The target is a DUF1127 domain-containing protein from Paracoccaceae, and the sequence shown may be just one domain of it. The binding site is largely helical and mixes leucines with polar and charged side chains. The binder is a 121-residue nanobody, numbered sequentially along its chain rather than by an antibody scheme. All structures and changes in binding are computed, not measured.

Target sequence: MGTFTLTNPATAHHSAPWLTDIMTRFNRYRLYRQTYNELSALDARQLDDLGLTRSMLKRVAYQAAYDAA

Starting nanobody: QVQLVESGGGLVQPGGSLRLSCAASGIILSNSGSGWYRQAPGKQRELVARSLVGGLPLYADSVKGRFTISRDNDKSTVYLQMNSLKPEDTAVYYCNIVEYYGGYGYQRESWGQGTQVTVSS

Structure prediction before any mutation:
């Protein structure tokens, strides 16, 4: 009769996948909002220096938050 | 007080490289947007590169593919790696950092004194 070596299987990687997915979606949205706010705070000359127009900012912020995922 | 000190400028031949540093004492970079501006004689200061709080780098079209903005939050230092330098890159380069105080709804903007970059054949 061998000793029971209890290797603890509570390496608790069993977090609910749906809960992790919700948090990821929330963090992507926060990043989108932060990026958009930062870009929107730039004045017209600064945007021009970067080759951006106001009409581009939502797309750029979206790509930054969601395509980098 | 917040203090920004640029270094790494100098004289370099066309095609050369320089790495600018901006040591930002008194600033937590992880909560900040960072940028590099430049001003050539007789011209207006222009935004060259900016790293947003979330890490998104943005560049002027004239430097895309040649310049890279980065930062080291532990050393509170912002960098600009400048490769394939051209005579038109000659300017005084200024570091700019904007701290965002989301809980207070305002921001603090800080500028360095500038470092000269000269690209001459």
């Amino acid at each position: 009769m061998g000793t029971f070596t209890l290797t603890n299987p509570a390496t608790a990687h069993h977090s609910a996948p749906w809960l992790t997915d919700i948090m990821t979606r929330f963090n992507r949205y926060r990043l989108y909002r932060q990026t958009y706010n930062e870009l929107s705070a730039l004045d017209a000359r600064q945007l021009d220096d970067l080759g951006l127009t106001r009409s581009m900012l939502k797309r750029v912020a979206y790509q930054a938050a969601y395509d980098a995922a | 007080q917040v203090q920004l000190v640029e270094s790494g400028g100098g004289l370099v031949q066309p095609g050369g490289s320089l790495r600018l540093s901006c040591a930002a004492s008194g600033i937590i970079l992880s909560n900040s947007g960072s940028g590099w501006y430049r001003q050539a004689p007789g011209k207006q200061r222009e935004l060259v590169a900016r790293s947003l709080v979330g890490g998104l780098p943005l560049y002027a079209d004239s430097v895309k593919g040649r310049f890279t903005i980065s930062r080291d939050n532990d050393k509170s230092t912002v960098y600009l790696q400048m490769n394939s330098l051209k005579p038109e890159d000659t300017a005084v380069y200024y570091c700019n950092i904007v701290e965002y105080y989301g809980g207070y709804g305002y921001q603090r903007e800080s500028w360095g004194q500038g470092t000269q970059v000269t690209v001459s054949s």

At the start, the binder's framework meets target Arg45, Gln46, Asp49 and Leu50. Its CDR2 loop lies against target Glu38, Leu39, Leu50 and Ala64, and CDR3 also reaches Glu38. Every replacement is in the binder, and each mutant is built from and compared with the working design, the best one so far.

## Mutant 1: position 54

Following the replacement of glycine 54 to asparagine, the complex shows essentially unchanged predicted binding. The glycine, in CDR2, only grazes target Leu31. Asparagine rests against that leucine, but binder Leu56 loses touch with target Ala64, so gain and loss may cancel. The working design stays.

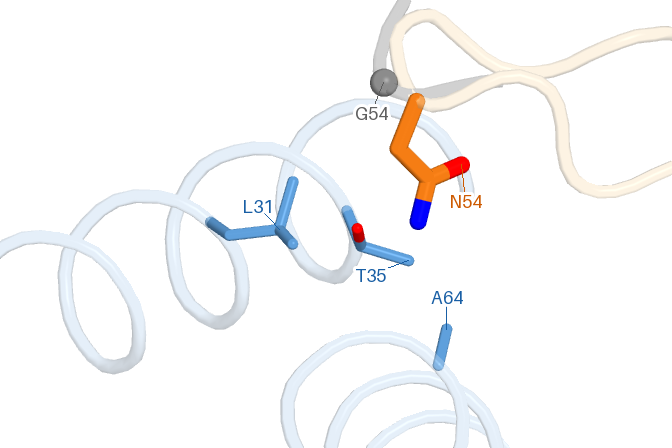
Glycine 54 to asparagine near target Leu31, Thr35 and Ala64, with the old side chain gray, the new one orange and target residues blue. The close-ups each come from a single predicted structure, whose polar contacts are dashed; a bond that most other predictions lack is treated as absent in the text.

## Mutant 2: positions 53 and 59

With valine 53 to proline and tyrosine 59 to tryptophan introduced, predicted affinity falls sharply. Binder Val53 lies against target Glu38 and hydrogen-bonds to it through the backbone, while Tyr59 only skims target Leu50. The mutant cannot be placed reliably on the target. Proline lacks a backbone NH and may break that bond, though the tryptophan could also contribute. Neither is kept.

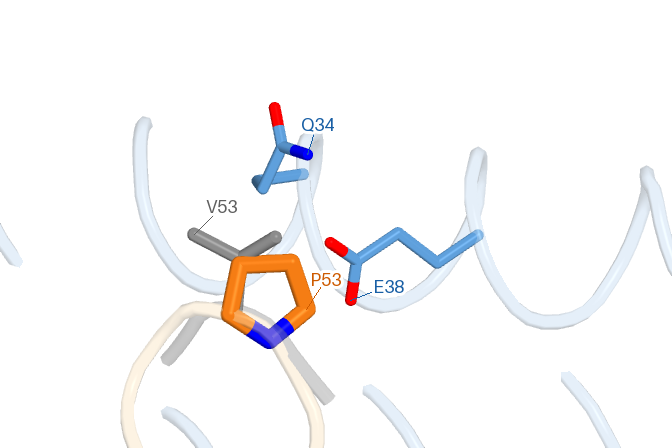
Valine 53 to proline, laid onto the earlier pose, with target Gln34 and Glu38.

## Mutant 3: positions 52 and 100

The pairing of leucine 52 to lysine with tyrosine 100 to histidine is likely a major setback. Binder Leu52 sits against target Glu38 and Leu39, and Tyr100 against Glu38. No dependable binding arrangement emerges. Lysine might seem to suit a glutamate, but it also brings charge beside a leucine. The two effects cannot be separated, and both replacements are dropped.

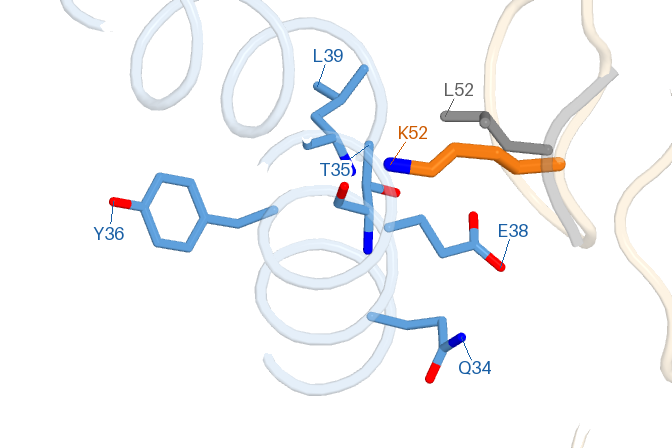
Leucine 52 to lysine, laid onto the earlier pose, with target Gln34, Thr35, Glu38 and Leu39.

## Mutant 4: positions 52 and 58

For leucine 52 to isoleucine with leucine 58 to glycine, the predicted change in binding is a large decrease. The mutant's placement is uncertain. Glycine removes the side chain that covers target Leu50, and isoleucine branches closer to the backbone, which may spoil the fit at target Glu38 and Leu39. Both leucines stay.

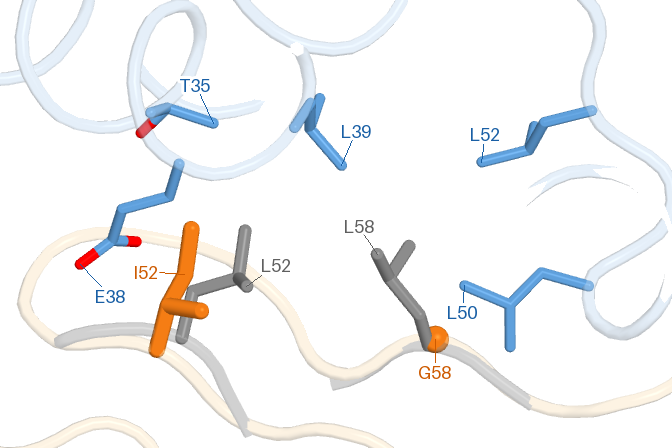
Leucine 52 to isoleucine and leucine 58 to glycine, laid onto the earlier pose, with target Glu38, Leu39 and Leu50.

## Mutant 5: positions 50 and 52

The mutant carrying arginine 50 to glycine and leucine 52 to isoleucine is predicted to be much the weaker binder. Binder Arg50 only brushes target Leu42, yet again no reliable complex forms. The isoleucine shared with mutant 4 is a suspect, although losing a long, positive side chain near an acidic surface could matter too. The pair is discarded.

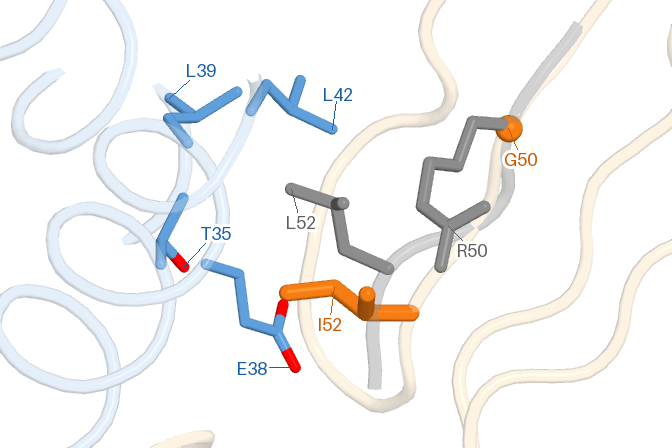
Arginine 50 to glycine and leucine 52 to isoleucine, laid onto the earlier pose, with target Glu38, Leu39 and Leu42.

## Mutant 6: positions 52 and 56

Following leucine 52 to glutamine and leucine 56 to arginine, modelled binding is severely impaired. The mutant finds no convincing position. Both replacements put polar groups where binder leucines meet nonpolar partners, target Leu39 and Ala64, which plausibly costs hydrophobic contact. The starting sequence remains the working design.

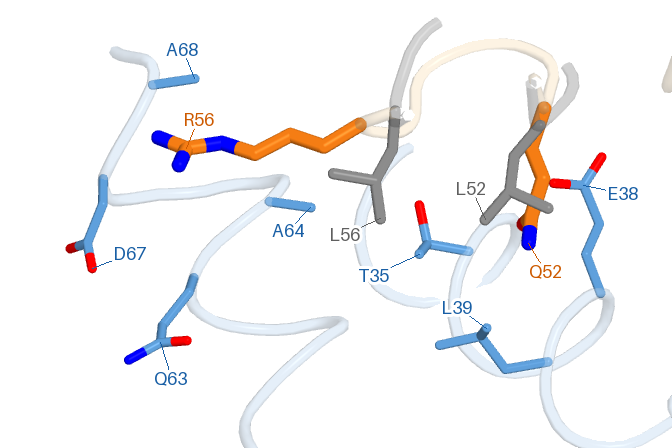
Leucine 52 to glutamine and leucine 56 to arginine, laid onto the earlier pose, with target Glu38, Leu39, Gln63 and Ala64.

## Mutant 7: position 100

With tyrosine 100 to asparagine introduced, predicted affinity rises. The CDR3 tyrosine leans on target Glu38, whereas asparagine hydrogen-bonds to the backbone of target Gln34. Binder Leu52 also gains contact with target Thr35. A smaller side chain may let the binder settle closer to this helix. This mutant becomes the working design.

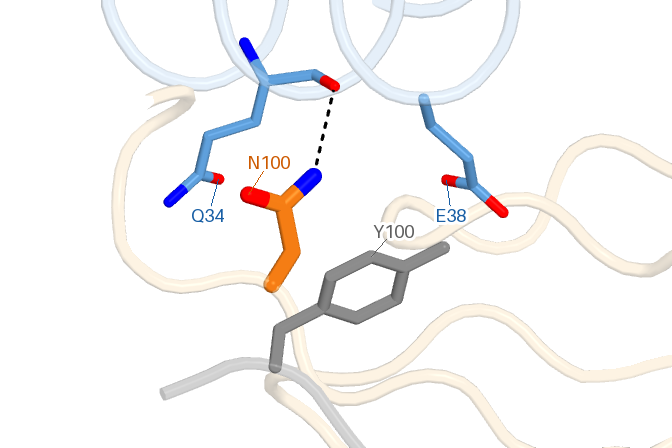
Tyrosine 100 to asparagine, with target Gln34 and Glu38.

## Mutant 8: positions 34 and 101

Serine 34 to methionine with tyrosine 101 to leucine is likely a wash. Binder position 34, in CDR1, stays at the fringe of target Glu38, and position 101 has no lasting target contact in either form. Binder Asn100 now nestles against target Gln34, without evident benefit. Neither replacement is carried forward.

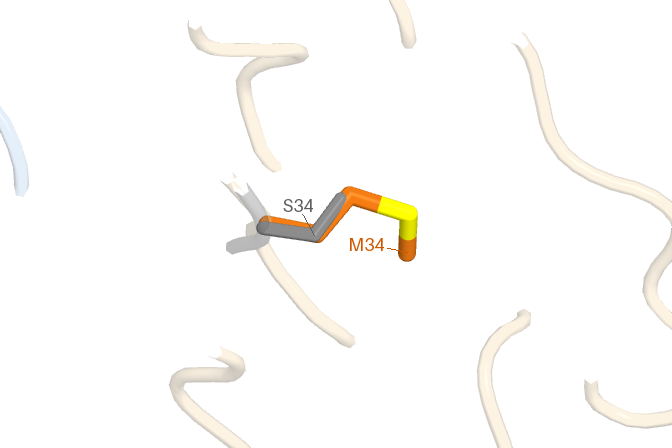
Serine 34 to methionine, with no target residue close enough to be drawn.

## Mutant 9: positions 53 and 56

For valine 53 to isoleucine with leucine 56 to valine, the computed change in binding is an increase. Binder Val53 by now touches target Gln34 and Thr35. Isoleucine keeps the Gln34 contact and the backbone hydrogen bond to target Glu38, while Val56 still meets target Ala64. No new partner appears, so the contacts do not explain the gain. Both replacements enter the working design.

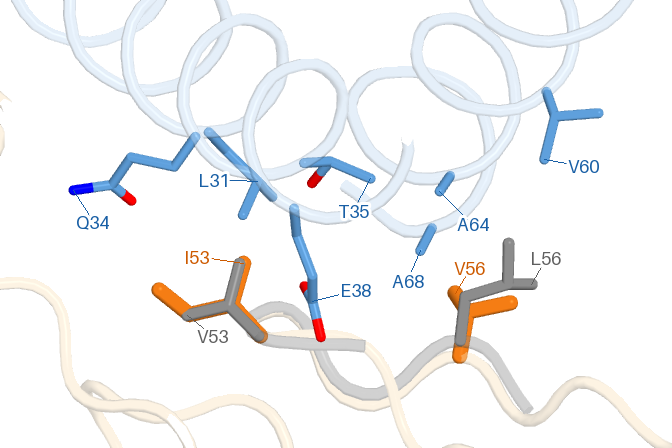
Valine 53 to isoleucine and leucine 56 to valine, with target Gln34, Thr35, Glu38 and Ala64.

## Mutant 10: position 56

The valine 56 to leucine mutant is predicted to bind neither more strongly nor more weakly. Either side chain rests on target Ala64. Since undoing this replacement costs little, the previous gain probably comes from binder Ile53, whose extra carbon may fit the helix surface more snugly. Val56 stays.

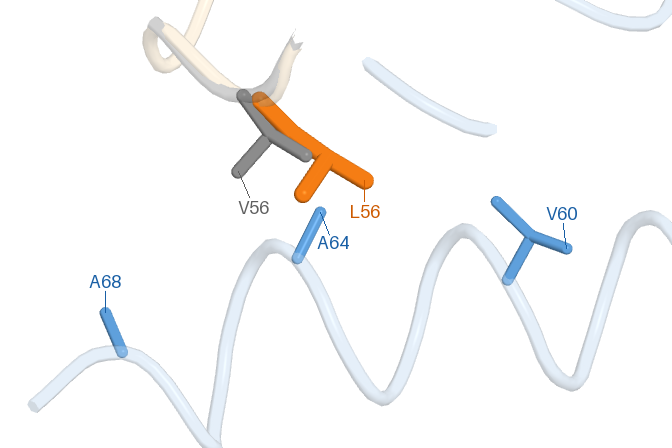
Valine 56 to leucine, with target Val60, Ala64 and Ala68.

## Mutant 11: positions 56 and 100

Following valine 56 to methionine and asparagine 100 to isoleucine, the complex shows improved predicted binding. The longer methionine reaches target Gln63 as well as Ala64. Binder Asn100 has only a glancing contact with target Gln34 in the working design, whereas isoleucine lies against both Gln34 and Glu38. Binder Gln107 also gains a hydrogen bond to the backbone of target Asn37. Broader coverage probably helps, though neither replacement can be credited alone. Both join the working design.

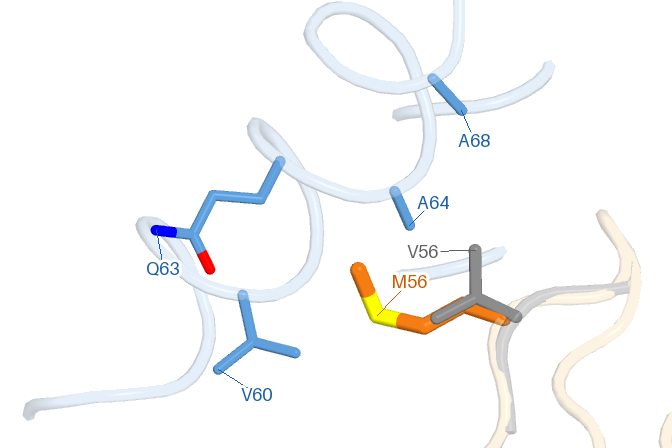
Valine 56 to methionine, with target Val60, Gln63, Ala64 and Ala68.

## Mutant 12: position 103

With glycine 103 to alanine introduced, predicted affinity holds steady. The CDR3 glycine just reaches target Asn37, and alanine forms a backbone hydrogen bond with it. A bond at the edge of an interface may gain little over one to water. Gly103 is retained.

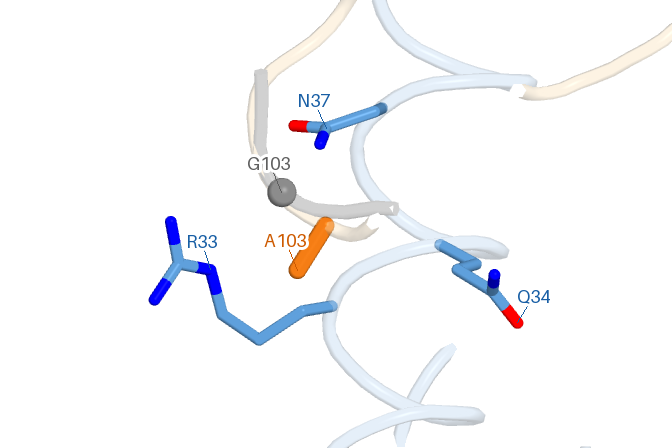
Glycine 103 to alanine, with target Arg33, Gln34 and Asn37.

## Mutant 13: positions 53 and 105

Isoleucine 53 to tyrosine with glycine 105 to serine is likely a serious setback. Tyrosine keeps the backbone bond to target Glu38, reaches Leu31 and hydrogen-bonds to Gln34, but gives up Thr35. Binder Met56 shifts from target Gln63 toward Val60, and binder Gln107 loses its bond to target Asn37. The ring may push the binder out of position. Ser105, like the glycine, stays clear of the target, but could alter the shape of CDR3. Neither is kept.

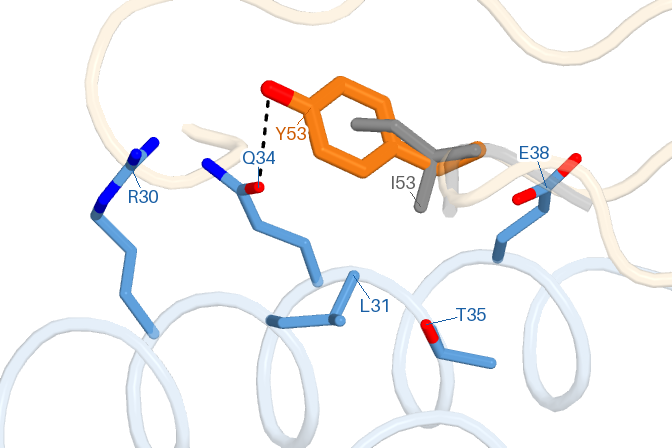
Isoleucine 53 to tyrosine, with target Leu31, Gln34, Thr35 and Glu38.

## Mutant 14: positions 33 and 103

For glycine 33 to tyrosine with glycine 103 to threonine, the predicted change in binding is a steep decrease. Tyrosine turns a faint contact with target Glu38 into a full one, while Thr103 drifts from target Asn37. Binder Tyr37 and Leu47 no longer lie snugly against target Gln46, and binder Met56 leaves target Gln63. Such scattered losses suggest that added bulk tilts the binder. Both glycines remain.

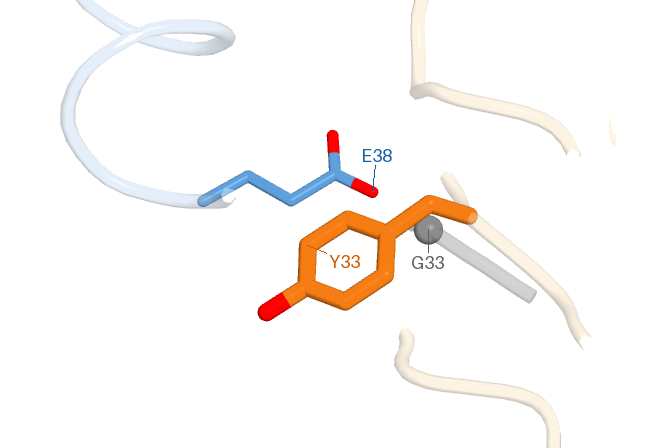
Glycine 33 to tyrosine, with target Glu38.

## Mutant 15: position 58

The leucine 58 to proline mutant is predicted to be by far the weaker binder. This replacement alone leaves no trustworthy binding arrangement. Proline probably cannot cover target Leu50 as leucine does, and may also distort the backbone at the end of CDR2. The working design is unchanged.

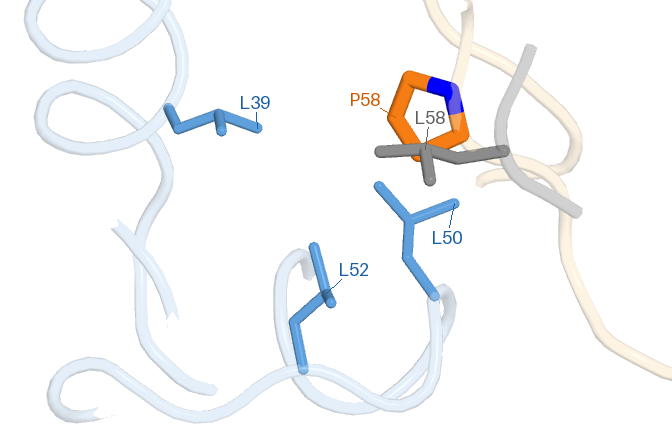
Leucine 58 to proline, with target Leu39, Leu50 and Leu52.

## Mutant 16: positions 52 and 107

Following leucine 52 to serine and glutamine 107 to histidine, computed binding is greatly impaired. The mutant cannot be positioned with any certainty. Serine is probably too small to fill the space binder Leu52 occupies against target Thr35, Glu38 and Leu39, and histidine may not preserve the bond to the backbone of target Asn37. Both are dropped.

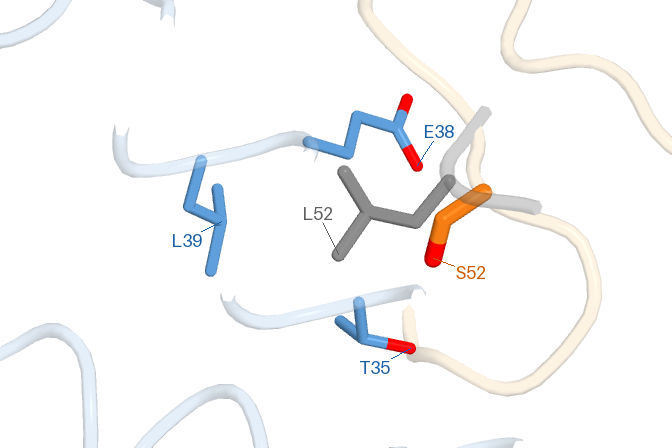
Leucine 52 to serine, laid onto the earlier pose, with target Thr35, Glu38 and Leu39.

## Mutant 17: position 100

With isoleucine 100 to glutamine introduced, expected affinity stays about level. Glutamine gives up target Glu38 but remains against Gln34 and hydrogen-bonds to its backbone. Binder Arg50 also settles onto target Leu42. Polar and nonpolar side chains of moderate size appear to serve similarly here. Ile100 stays.

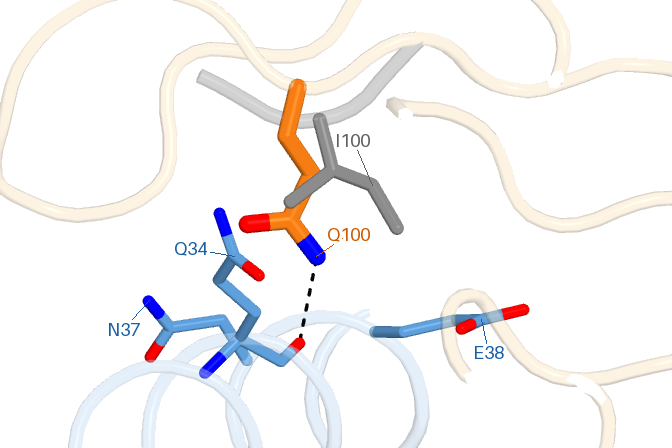
Isoleucine 100 to glutamine, with target Gln34, Asn37 and Glu38.

## Mutant 18: positions 33 and 58

Glycine 33 to lysine with leucine 58 to methionine is likely a major setback. No credible complex emerges. Lysine could in principle pair with nearby target Glu38, but may crowd a spot that has room only for glycine. Methionine may also fit target Leu50 less well than leucine. Neither is adopted.

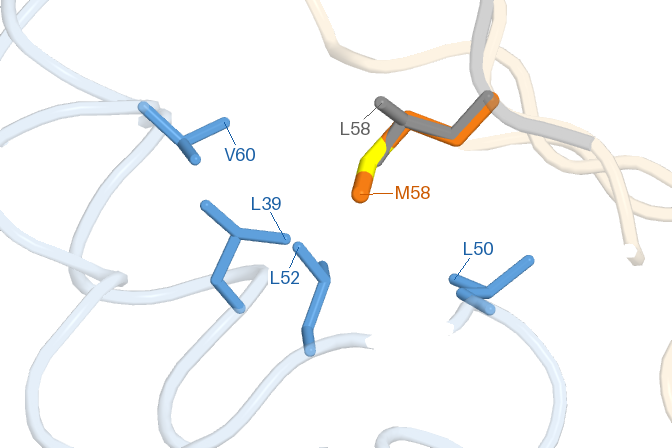
Leucine 58 to methionine, laid onto the earlier pose, with target Leu39, Leu50, Leu52 and Val60.

## The final design

The best design is mutant 11, which differs from the start by valine 53 to isoleucine, leucine 56 to methionine and tyrosine 100 to isoleucine. It is predicted to bind far better than the start, and its interface is modelled with confidence.

Final nanobody: QVQLVESGGGLVQPGGSLRLSCAASGIILSNSGSGWYRQAPGKQRELVARSLIGGMPLYADSVKGRFTISRDNDKSTVYLQMNSLKPEDTAVYYCNIVEIYGGYGYQRESWGQGTQVTVSS

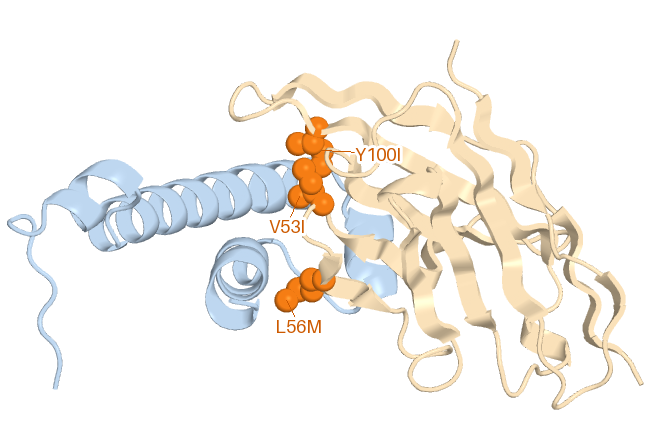
The whole final complex, with the target pale blue, the binder pale orange and side chains that differ from the start as orange spheres.

## What the target wants

The predictions favor a CDR2 of aliphatic side chains: binder Leu52 against target Thr35, Glu38 and Leu39, and binder Leu58 against target Leu50. Every mutant altering either fares far worse, although only proline at 58 is tested alone. Binder position 53 favors isoleucine, lying on target Gln34 and Thr35 with its backbone bonded to Glu38. Position 56 accepts valine, leucine or methionine at target Ala64, with methionine also reaching Gln63. Position 100 favors a moderate side chain that engages target Gln34, such as isoleucine or glutamine, over tyrosine.

Around this core, binder Arg50 forms a salt bridge with target Glu38, and binder Gln107 bonds to the backbone of target Asn37. In the framework, Tyr37 and Gln44 hydrogen-bond to target Gln46 and Arg45 respectively, and Leu47 lies across target Gln46, Asp49 and Leu50. These framework positions are untested, as is binder Glu46, which sits near the like charge of target Asp49.

The predictions argue against proline at binder position 58 and, on the evidence of paired replacements, against proline or a large ring at 53, polar or charged side chains at 52, and bulk at 33. New contacts at the rim, as at 54 and 103, bring no predicted gain by themselves.